# Minibinder design against the copper chaperone PCu(A)C

The target is the copper chaperone PCu(A)C from Paracoccaceae.

Target sequence: MKQRSLISAAAAMVVLGAAATQAQEASAPGLEISGGFFRAAPMAGGNGAGFVTIHSTGPADVLLAFSTPACERPELHTHLNEDGIMKMRQVPSIEVPAGGNAVLQPGGLHLMCIGLTAKLAMGDLVPVTLEFQNAGKVEVNLPVKGPGAMN

Starting binder sequence: MEKEILKLLKEFKKKEPKKYEFAKEAIKEFGEEEFYEASIDQNYFGNLEFTEEELKLAVKIFRKMIDEE

Co-folded model of the target and the binder:
């Protein structure tokens, strides 16, 4: 009897979120997630960059981490310019101001993936779990956009 | 400056050949301009840190290195 057909069907259903809608926004009590995307990448093994805007409708919160099946080592990074030298640094967390925004955007704060697990093609959806200090885990699907996309 | 950047990119290839291959595939698939824009956030050249002017030159030198392979 059969586990083979059920496993295949279950696997397809688990992936349906990637195919069904291109919803990029999510919400949790007091948080709104919008404007997110990952840049395209040619193959597994290298770095990826993702971006998102996080709005609090109420109290402050703190983004502590993200995770995704698309990434082996997810990190939060910022961009620095020191005496004309462009640098990136990992940060331990990103604050979301009360009633305000945390903006992760090209040239600034971003979702850094060290070790992509697959190619990221334009039109793919990347399932991402954002872990907040107060709101907990929030799931969002981020579309893949062009390699130099700014928004 | 060009000679120094070429030396750095050759050393990058030797020390981190998988990252070098990723960068090679990126510039081939996306082209020089998109590769440059993405470099700002993705660090295609390992731990190498450049000024904006140096990065533009490094991308051109890197493309030439690949074309000559």
């Amino acid at each position: 009897m059969k586990q083979r057909s059920l496993i295949s069907a279950a696997a397809a259903m688990v992936v349906l979120g990637a195919a069904a809608t291109q919803a990029q926004e999510a919400s949790a009590p007091g948080l709104e997630i919008s404007g997110g995307f990952f840049r395209a990448a040619p193959m597994a093994g290298g770095n990826g960059a993702g971006f998102v805007t996080i709005h609090s409708t109420g109290p402050a919160d703190v983004l502590l981490a993200f995770s995704t099946p698309a990434c082996e080592r997810p990190e939060l990074h910022t961009h620095l310019n020191e005496d004309g030298i462009m640098k990136m640094r990992q940060v331990p967390s990103i604050e979301v101001p009360a009633g305000g925004n945390a903006v992760l955007q090209p040239g600034g704060l971003h979702l850094m993936c060290i070790g992509l697990t697959a190619k990221l093609a334009m039109g793919d959806l990347v399932p991402v779990t954002l872990e907040f200090q107060n709101a907990g885990k929030v799931e969002v699907n981020l579309p893949v956009k062009g390699p130099g996309a700014m928004n | 400056m060009e000679k120094e950047i070429l030396k750095l990119l050759k050393e990058f290839k030797k020390k981190e050949p998988k990252k070098y291959e990723f960068a090679k595939e990126a510039i081939k698939e996306f082209g020089e301009e998109e590769f440059y824009e993405a470099s700002i956030d993705q660090n295609y050249f390992g731990n190498l840190e450049f000024t904006e002017e140096e990065l533009k030159l490094a991308v051109k030198i890197f493309r030439k290195m690949i074309d000559e392979e």

All structures and binding outcomes here are computational predictions, not measurements.

## Round 1: E21M/E25Q/E34M

Predicted binding to the target, given E21M/E25Q/E34M, drops sharply. In the parent, the binder's E21 and E25 lie on helix 2 beside target M43, with E25 also against target P42. Binder E34, on helix 3, rests on target P147 and hydrogen-bonds to the G148 backbone. Methionine would suit that bond poorly, but the variant has no reliable pose in which to check.

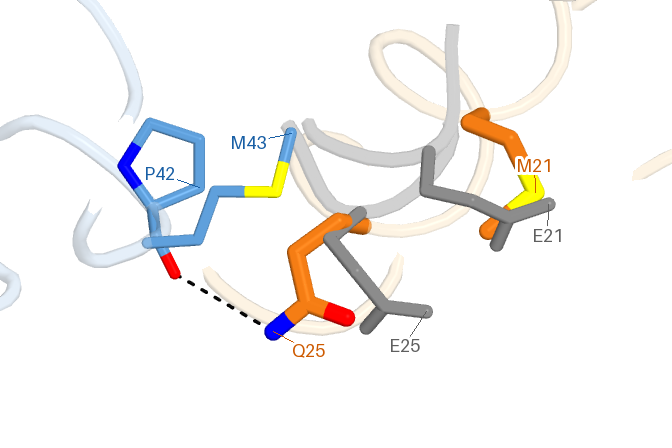
E25Q and E21M near target P42 and M43, with old side chains gray, new ones orange and target residues blue. Throughout, dashed lines are the polar contacts of just the one model drawn; the text follows the consensus of the predictions, so the two can differ.

## Round 2: E21D/E34K/I40A/T51V

In comparison to the parent, the binder carrying E21D/E34K/I40A/T51V shows a predicted loss of affinity. K34 keeps target P147 but loses the hydrogen bond to G148. Loop residue V51 still lies against target G84 and I85, while D21 and A40 remain peripheral. Binder F50 loses its backbone bond to target M86, and D41 its bond to target H110. These losses may outweigh the few contacts gained elsewhere.

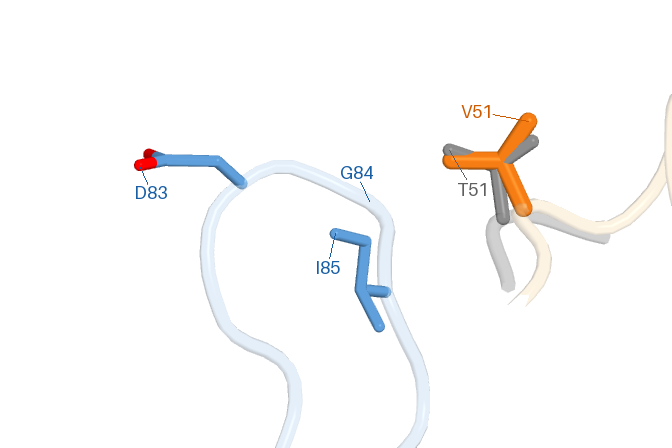
T51V beside target D83, G84 and I85.

## Round 3: F22L/E29I/F30E/E34V

For the F22L/E29I/F30E/E34V variant, predicted binding deteriorates greatly. The parent's F30, on helix 2, covers target A40, A41, P42 and P147, whereas E30 reaches only P42. L22 slips off that proline, I29 trades a salt bridge with target K119 for contact with it, and V34 loses the bond to target G148. A carboxylate is probably a poor cover for the alanine and proline patch, though the other changes may share the cost.

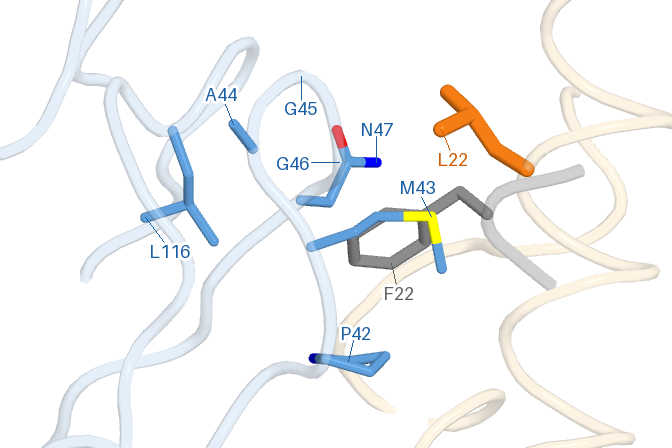
F22L beside the target stretch from P42 to N47, and L116.

## Round 4: F30E/E52M

The predicted interface for F30E/E52M is much worse than the parent's. M52, on helix 4, touches target M86 just as the glutamate did. E30 retains only target P147, and the binder's E29 and E34 lose their contacts too. The losses cluster around position 30, suggesting that its ring helps seat this part of the binder.

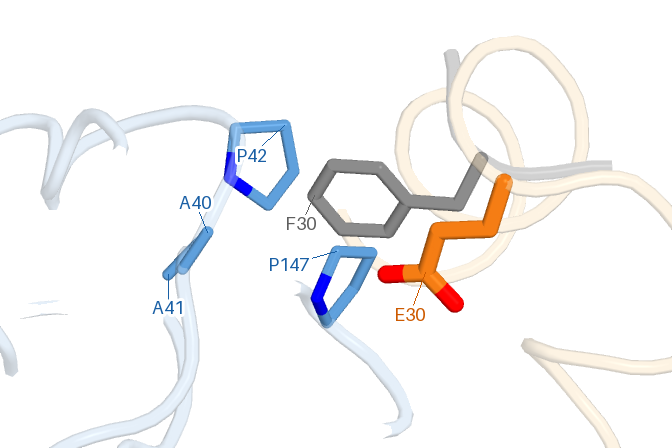
F30E with target A40, A41, P42 and P147.

## Round 5: F22R/F30M/E49Q

With F22R/F30M/E49Q, modelled binding drops. M30 is hydrophobic, yet it too keeps only target P147, so the patch may need the breadth of a ring. R22 lies along target M43, G45 and G46 but leaves P42, as does binder A26. Loop residue Q49 preserves the contact with target K87, while binder E34 loses its bond to target G148.

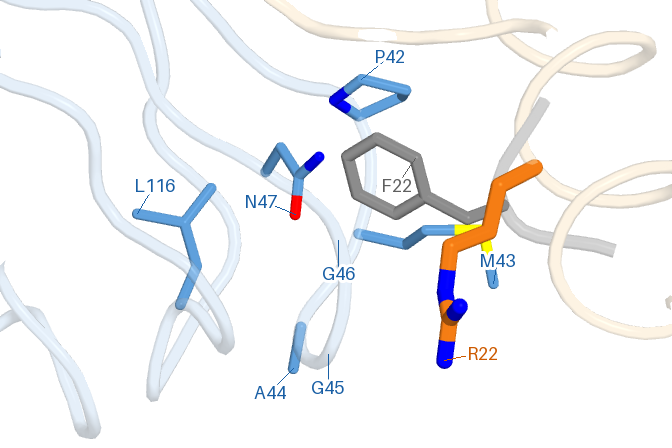
F22R along the target stretch from P42 to N47, with L116.

## Round 6: E25D/F50H

Relative to the parent, E25D/F50H shows a loss of predicted affinity. D25 still touches target P42 and M43. H50 keeps the backbone bond to target M86 and adds packing against it. The surrounding binder loop gains a backbone bond to target M88 and a salt bridge to R89, but binder T51 leaves target G84 and I85, and binder D41 loses its bond to target H110. The new loop contacts apparently do not compensate.

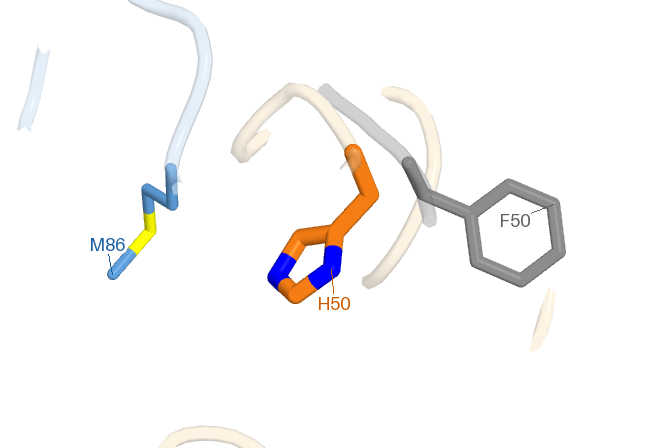
F50H next to target M86.

## Round 7: E25Q/E37K

For the E25Q/E37K variant, binding is predicted to improve. Q25 keeps target P42 and M43 while removing a charge beside these nonpolar residues. On helix 3, E37 only grazed target R39 and G148, whereas K37 settles against G148. Either change could help, and the small contact difference does not say which. This variant becomes the parent.

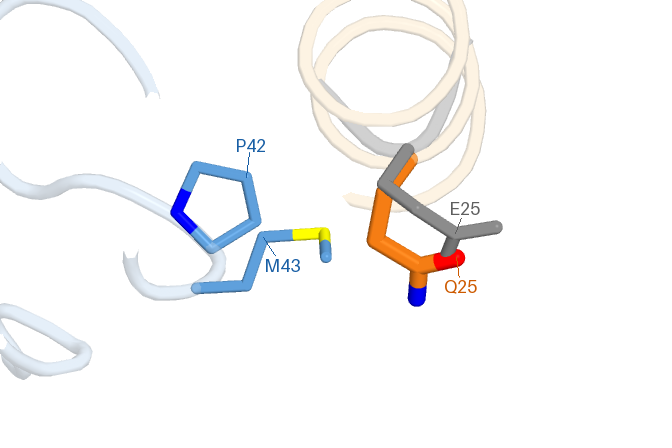
E25Q beside target P42 and M43.

## Round 8: E21L/E29I/D41Q

The modelled interface for E21L/E29I/D41Q is far worse than the parent's, with no dependable pose. The parent's D41, on helix 3, forms a salt bridge with target R39, sits against F51 and P106, and hydrogen-bonds with H79, G107 and H110. Glutamine is longer and neutral, so it probably disrupts this network. I29 also removes the partner of target K119, while position 21 has little contact to lose.

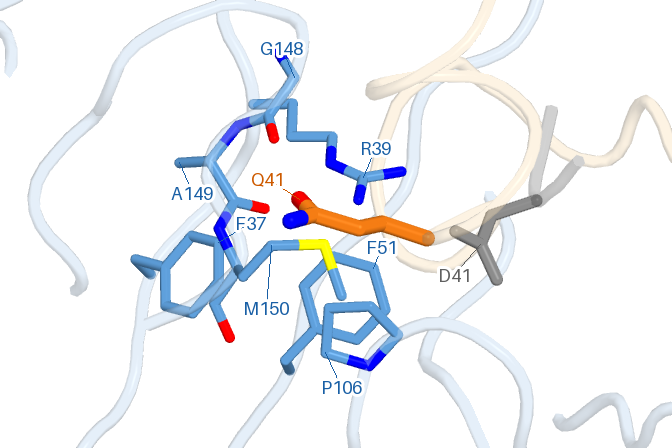
D41Q, laid onto the parent's pose, near target R39, F51 and P106.

## Round 9: E21P/F22W/A26W/I40V

Given E21P/F22W/A26W/I40V, predicted binding falls. Both tryptophans find target surface: W22 adds G45 and a hydrogen bond to the A44 backbone, and W26 spans P42 and P147. However, W22 loses target L116, V40 loses the backbone bond to target H79, and binder E29 loses its salt bridge. P21 makes no lasting contact and may strain helix 2, which could offset the added packing.

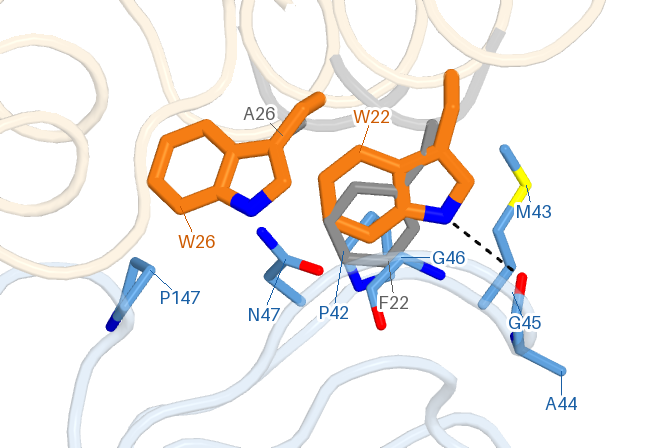
F22W and A26W with the target stretch from P42 to N47, and P147.

## Round 10: F30I/Q42R/E49D/F50M

Compared with the parent, F30I/Q42R/E49D/F50M shows a large loss of predicted affinity. I30 holds only target P147, and binder A26, E29 and E34 all lose contacts, again suggesting a need for the ring. R42, on helix 3, gains a bond to the target A40 backbone but gives up A49 and the side-chain bond to target N47. D49 and M50 preserve their predecessors' contacts.

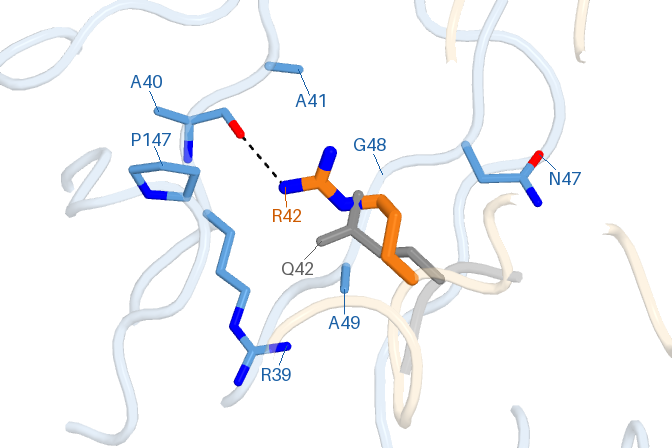
Q42R among target R39, A40, A41, N47, G48 and A49.

## Round 11: E34R/E49Q

For the E34R/E49Q variant, computed binding deteriorates severely, and the pose becomes uncertain. The parent's E34 bonds to the target G148 backbone, and its E49 lies against target K87 and pairs with R89. Removing both acids and adding an arginine probably suits this surface, with its several basic residues, poorly. The two effects cannot be separated.

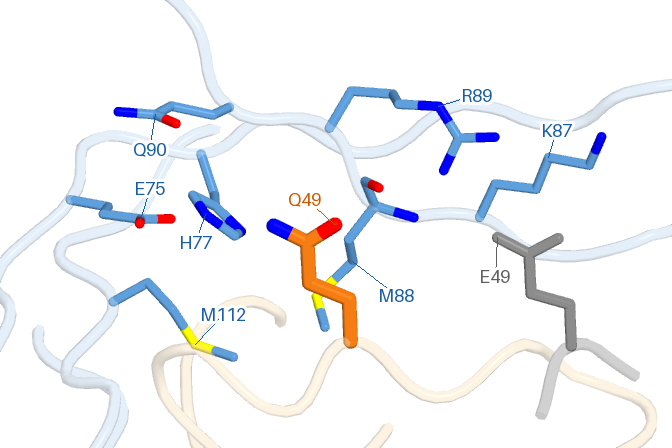
E49Q, laid onto the parent's pose, near target K87, M88 and R89.

## Round 12: E34I/I40L/N43D/E52Q

The predicted interface for E34I/I40L/N43D/E52Q is much worse than the parent's, and no trustworthy pose emerges. Isoleucine cannot make the side-chain bond from position 34 to target G148, and D43 puts a charge where the loop asparagine rested on target M88. L40 and Q52 are milder changes, at positions facing target H79 and M86. The cause remains unresolved.

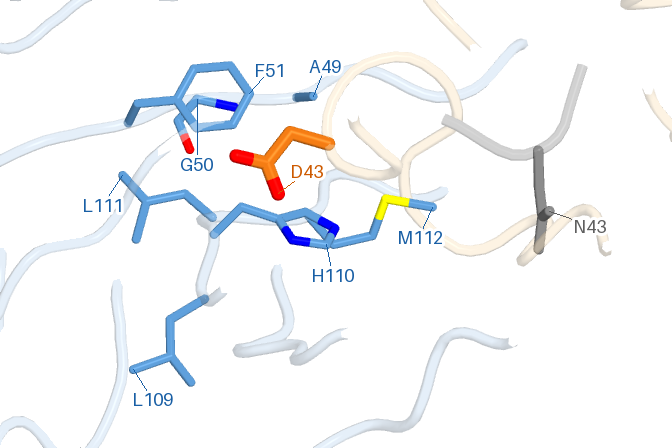
N43D, laid onto the parent's pose, near target A49, F51, H110 and M112.

## Round 13: F22E/F30W/I40P/Q42M

Modelled binding, given F22E/F30W/I40P/Q42M, rises. W30 covers target A40, A41, P42 and P147, as the phenylalanine did. M42 loses a side-chain hydrogen bond but keeps its backbone bond to target N47 and fits against A41, G48 and A49, a plausible home for a flexible nonpolar chain. E22 exchanges target P42 and L116 for a bond to the N47 backbone.

P40 loses the bond to target H79, and binder A26, D41 and E52 each shed a contact. The gain belongs to the set as a whole, which is carried into the new parent.

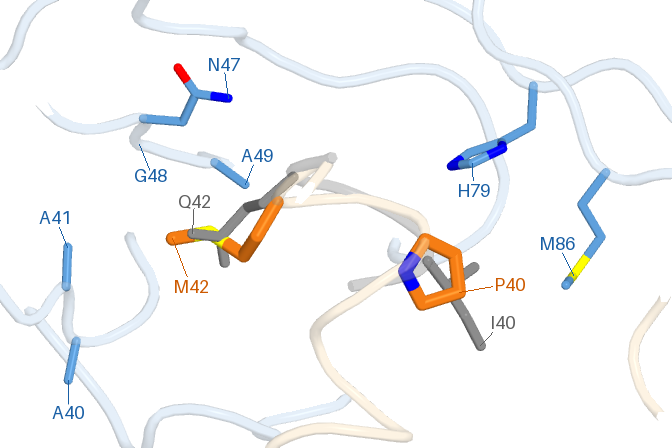
Q42M and I40P with target A40, A41, N47, G48, A49, H79 and M86.

## Round 14: E29W/K37Y

Against the parent, E29W/K37Y shows a loss of expected affinity. W29 lies on target P42 and K119 but cannot form the salt bridge to that lysine. Y37 only brushes target G148, where K37 packed, and binder D41 loses target P106. The extra nonpolar contact seems insufficient to replace these interactions.

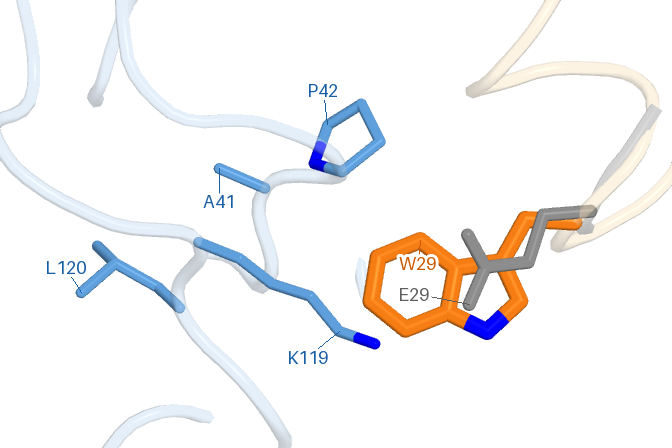
E29W with target A41, P42, K119 and L120.

## Round 15: A38V/P40K/D41E/T51S

For the A38V/P40K/D41E/T51S variant, predicted binding deteriorates sharply, leaving no credible pose. E41 retains the charge, but its extra methylene may misplace the carboxylate among target R39, H79 and G107. V38 adds bulk near target R39 and P147, K40 adds charge near H79, and S51 removes a methyl beside I85. Any of these could contribute.

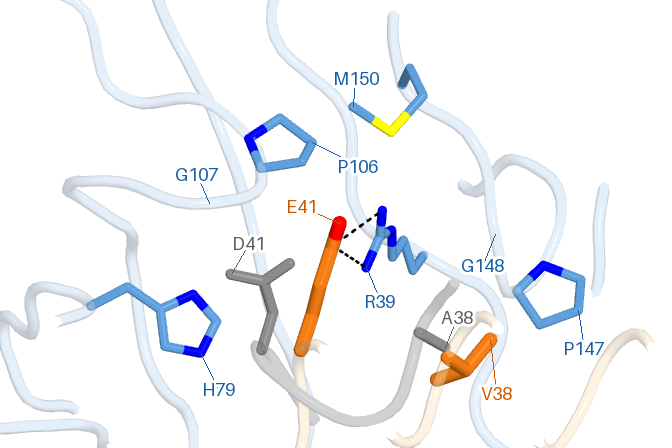
D41E and A38V near target R39, H79, P106, G107 and P147.

## Round 16: E22L/D41Q/T51Y

The computed interface for E22L/D41Q/T51Y is far worse than the parent's, again without a reliable pose. L22 cannot hydrogen-bond through its side chain to target N47, Y51 puts a large ring by target G84 and I85, and Q41 removes the charge that pairs with target R39. Every variant replacing binder D41 loses its pose, which implicates the aspartate, although it is never changed alone.

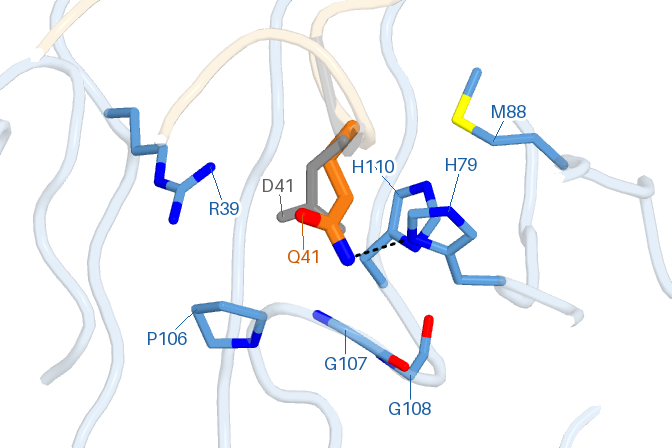
D41Q with target R39, H79, P106, G107 and H110.

## Round 17: K18F/N43G/N47S

With K18F/N43G/N47S, predicted binding rises. The parent's K18, on helix 2, has no stable contact, whereas F18 lies on target M43, G45 and G46. Glycines leave the backbone exposed, which suits a flat ring. In the binder's loop, G43 gives up most contact with target M88, and S47 stays clear of the target. The new aromatic contact is the likeliest explanation, though it is not tested alone. All three substitutions pass into the new parent.

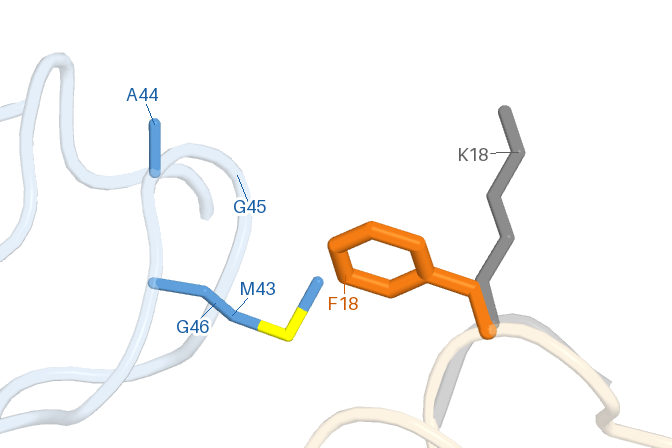
K18F against target M43, A44, G45 and G46.

## Round 18: K19T/A38S/R63K/E68K

In comparison to the parent, K19T/A38S/R63K/E68K shows essentially no change in predicted affinity. T19 loses a marginal contact with target N47, and S38 grazes target R39 and P147 much as alanine did. Positions 63 and 68, on helix 4, stay away from the target. The parent is retained.

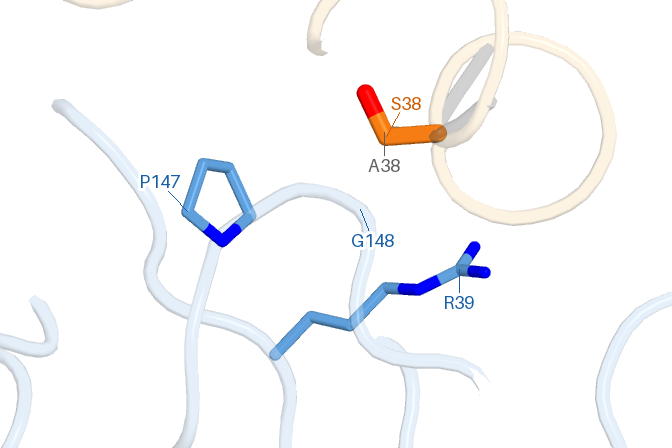
A38S near target R39, P147 and G148.

## Final design

The best design comes from round 17 and combines K18F/F22E/E25Q/F30W/E37K/I40P/Q42M/N43G/N47S. It has a confidently modelled interface and is predicted to bind far better than the starting binder.

Final sequence: MEKEILKLLKEFKKKEPFKYEEAKQAIKEWGEEEFYKASPDMGYFGSLEFTEEELKLAVKIFRKMIDEE

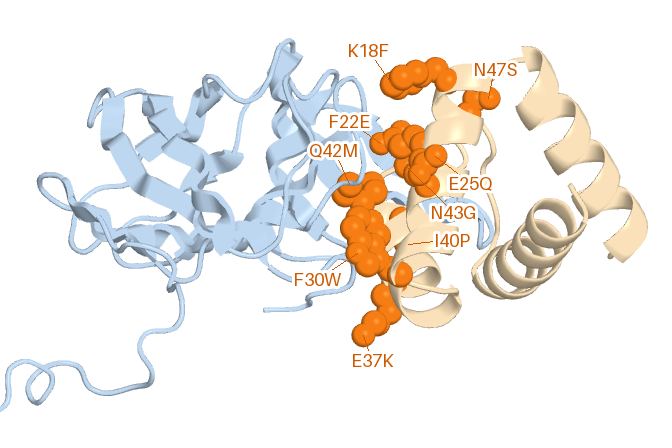
The final complex, with the target pale blue, the binder pale orange and side chains that differ from the start as orange spheres.

## What the target wants

The predictions favor a broad aromatic, phenylalanine or tryptophan, at binder position 30 to cover target A40, A41, P42 and P147. They also favor a short acid, D41, facing target R39, H79 and G107, and a glutamate at 34 that bonds to the target G148 backbone. Since substitutions always come in groups, these preferences rest on recurring patterns.

Around the target's loop from A40 to G46 and the strand that follows, the favored binder has a ring at 18, a hydrogen-bonding glutamate at 22, a neutral glutamine at 25 and a flexible methionine at 42, with Y44 on target P42. Binder K37 rests on target G148. Along the target's stretch from G84 to K87, binder E49 pairs with K87, the F50 backbone bonds to M86, and T51 and L55 supply packing.

The predictions argue against acidic or aliphatic residues at binder position 30, lengthening or neutralizing D41, and hydrophobic or basic replacements for E34. Variants with hydrophobic residues at 29 also fare worse, although the final design shows no steady salt bridge there. Added bulk is no guarantee of better predicted binding, particularly when existing polar contacts are lost along with it.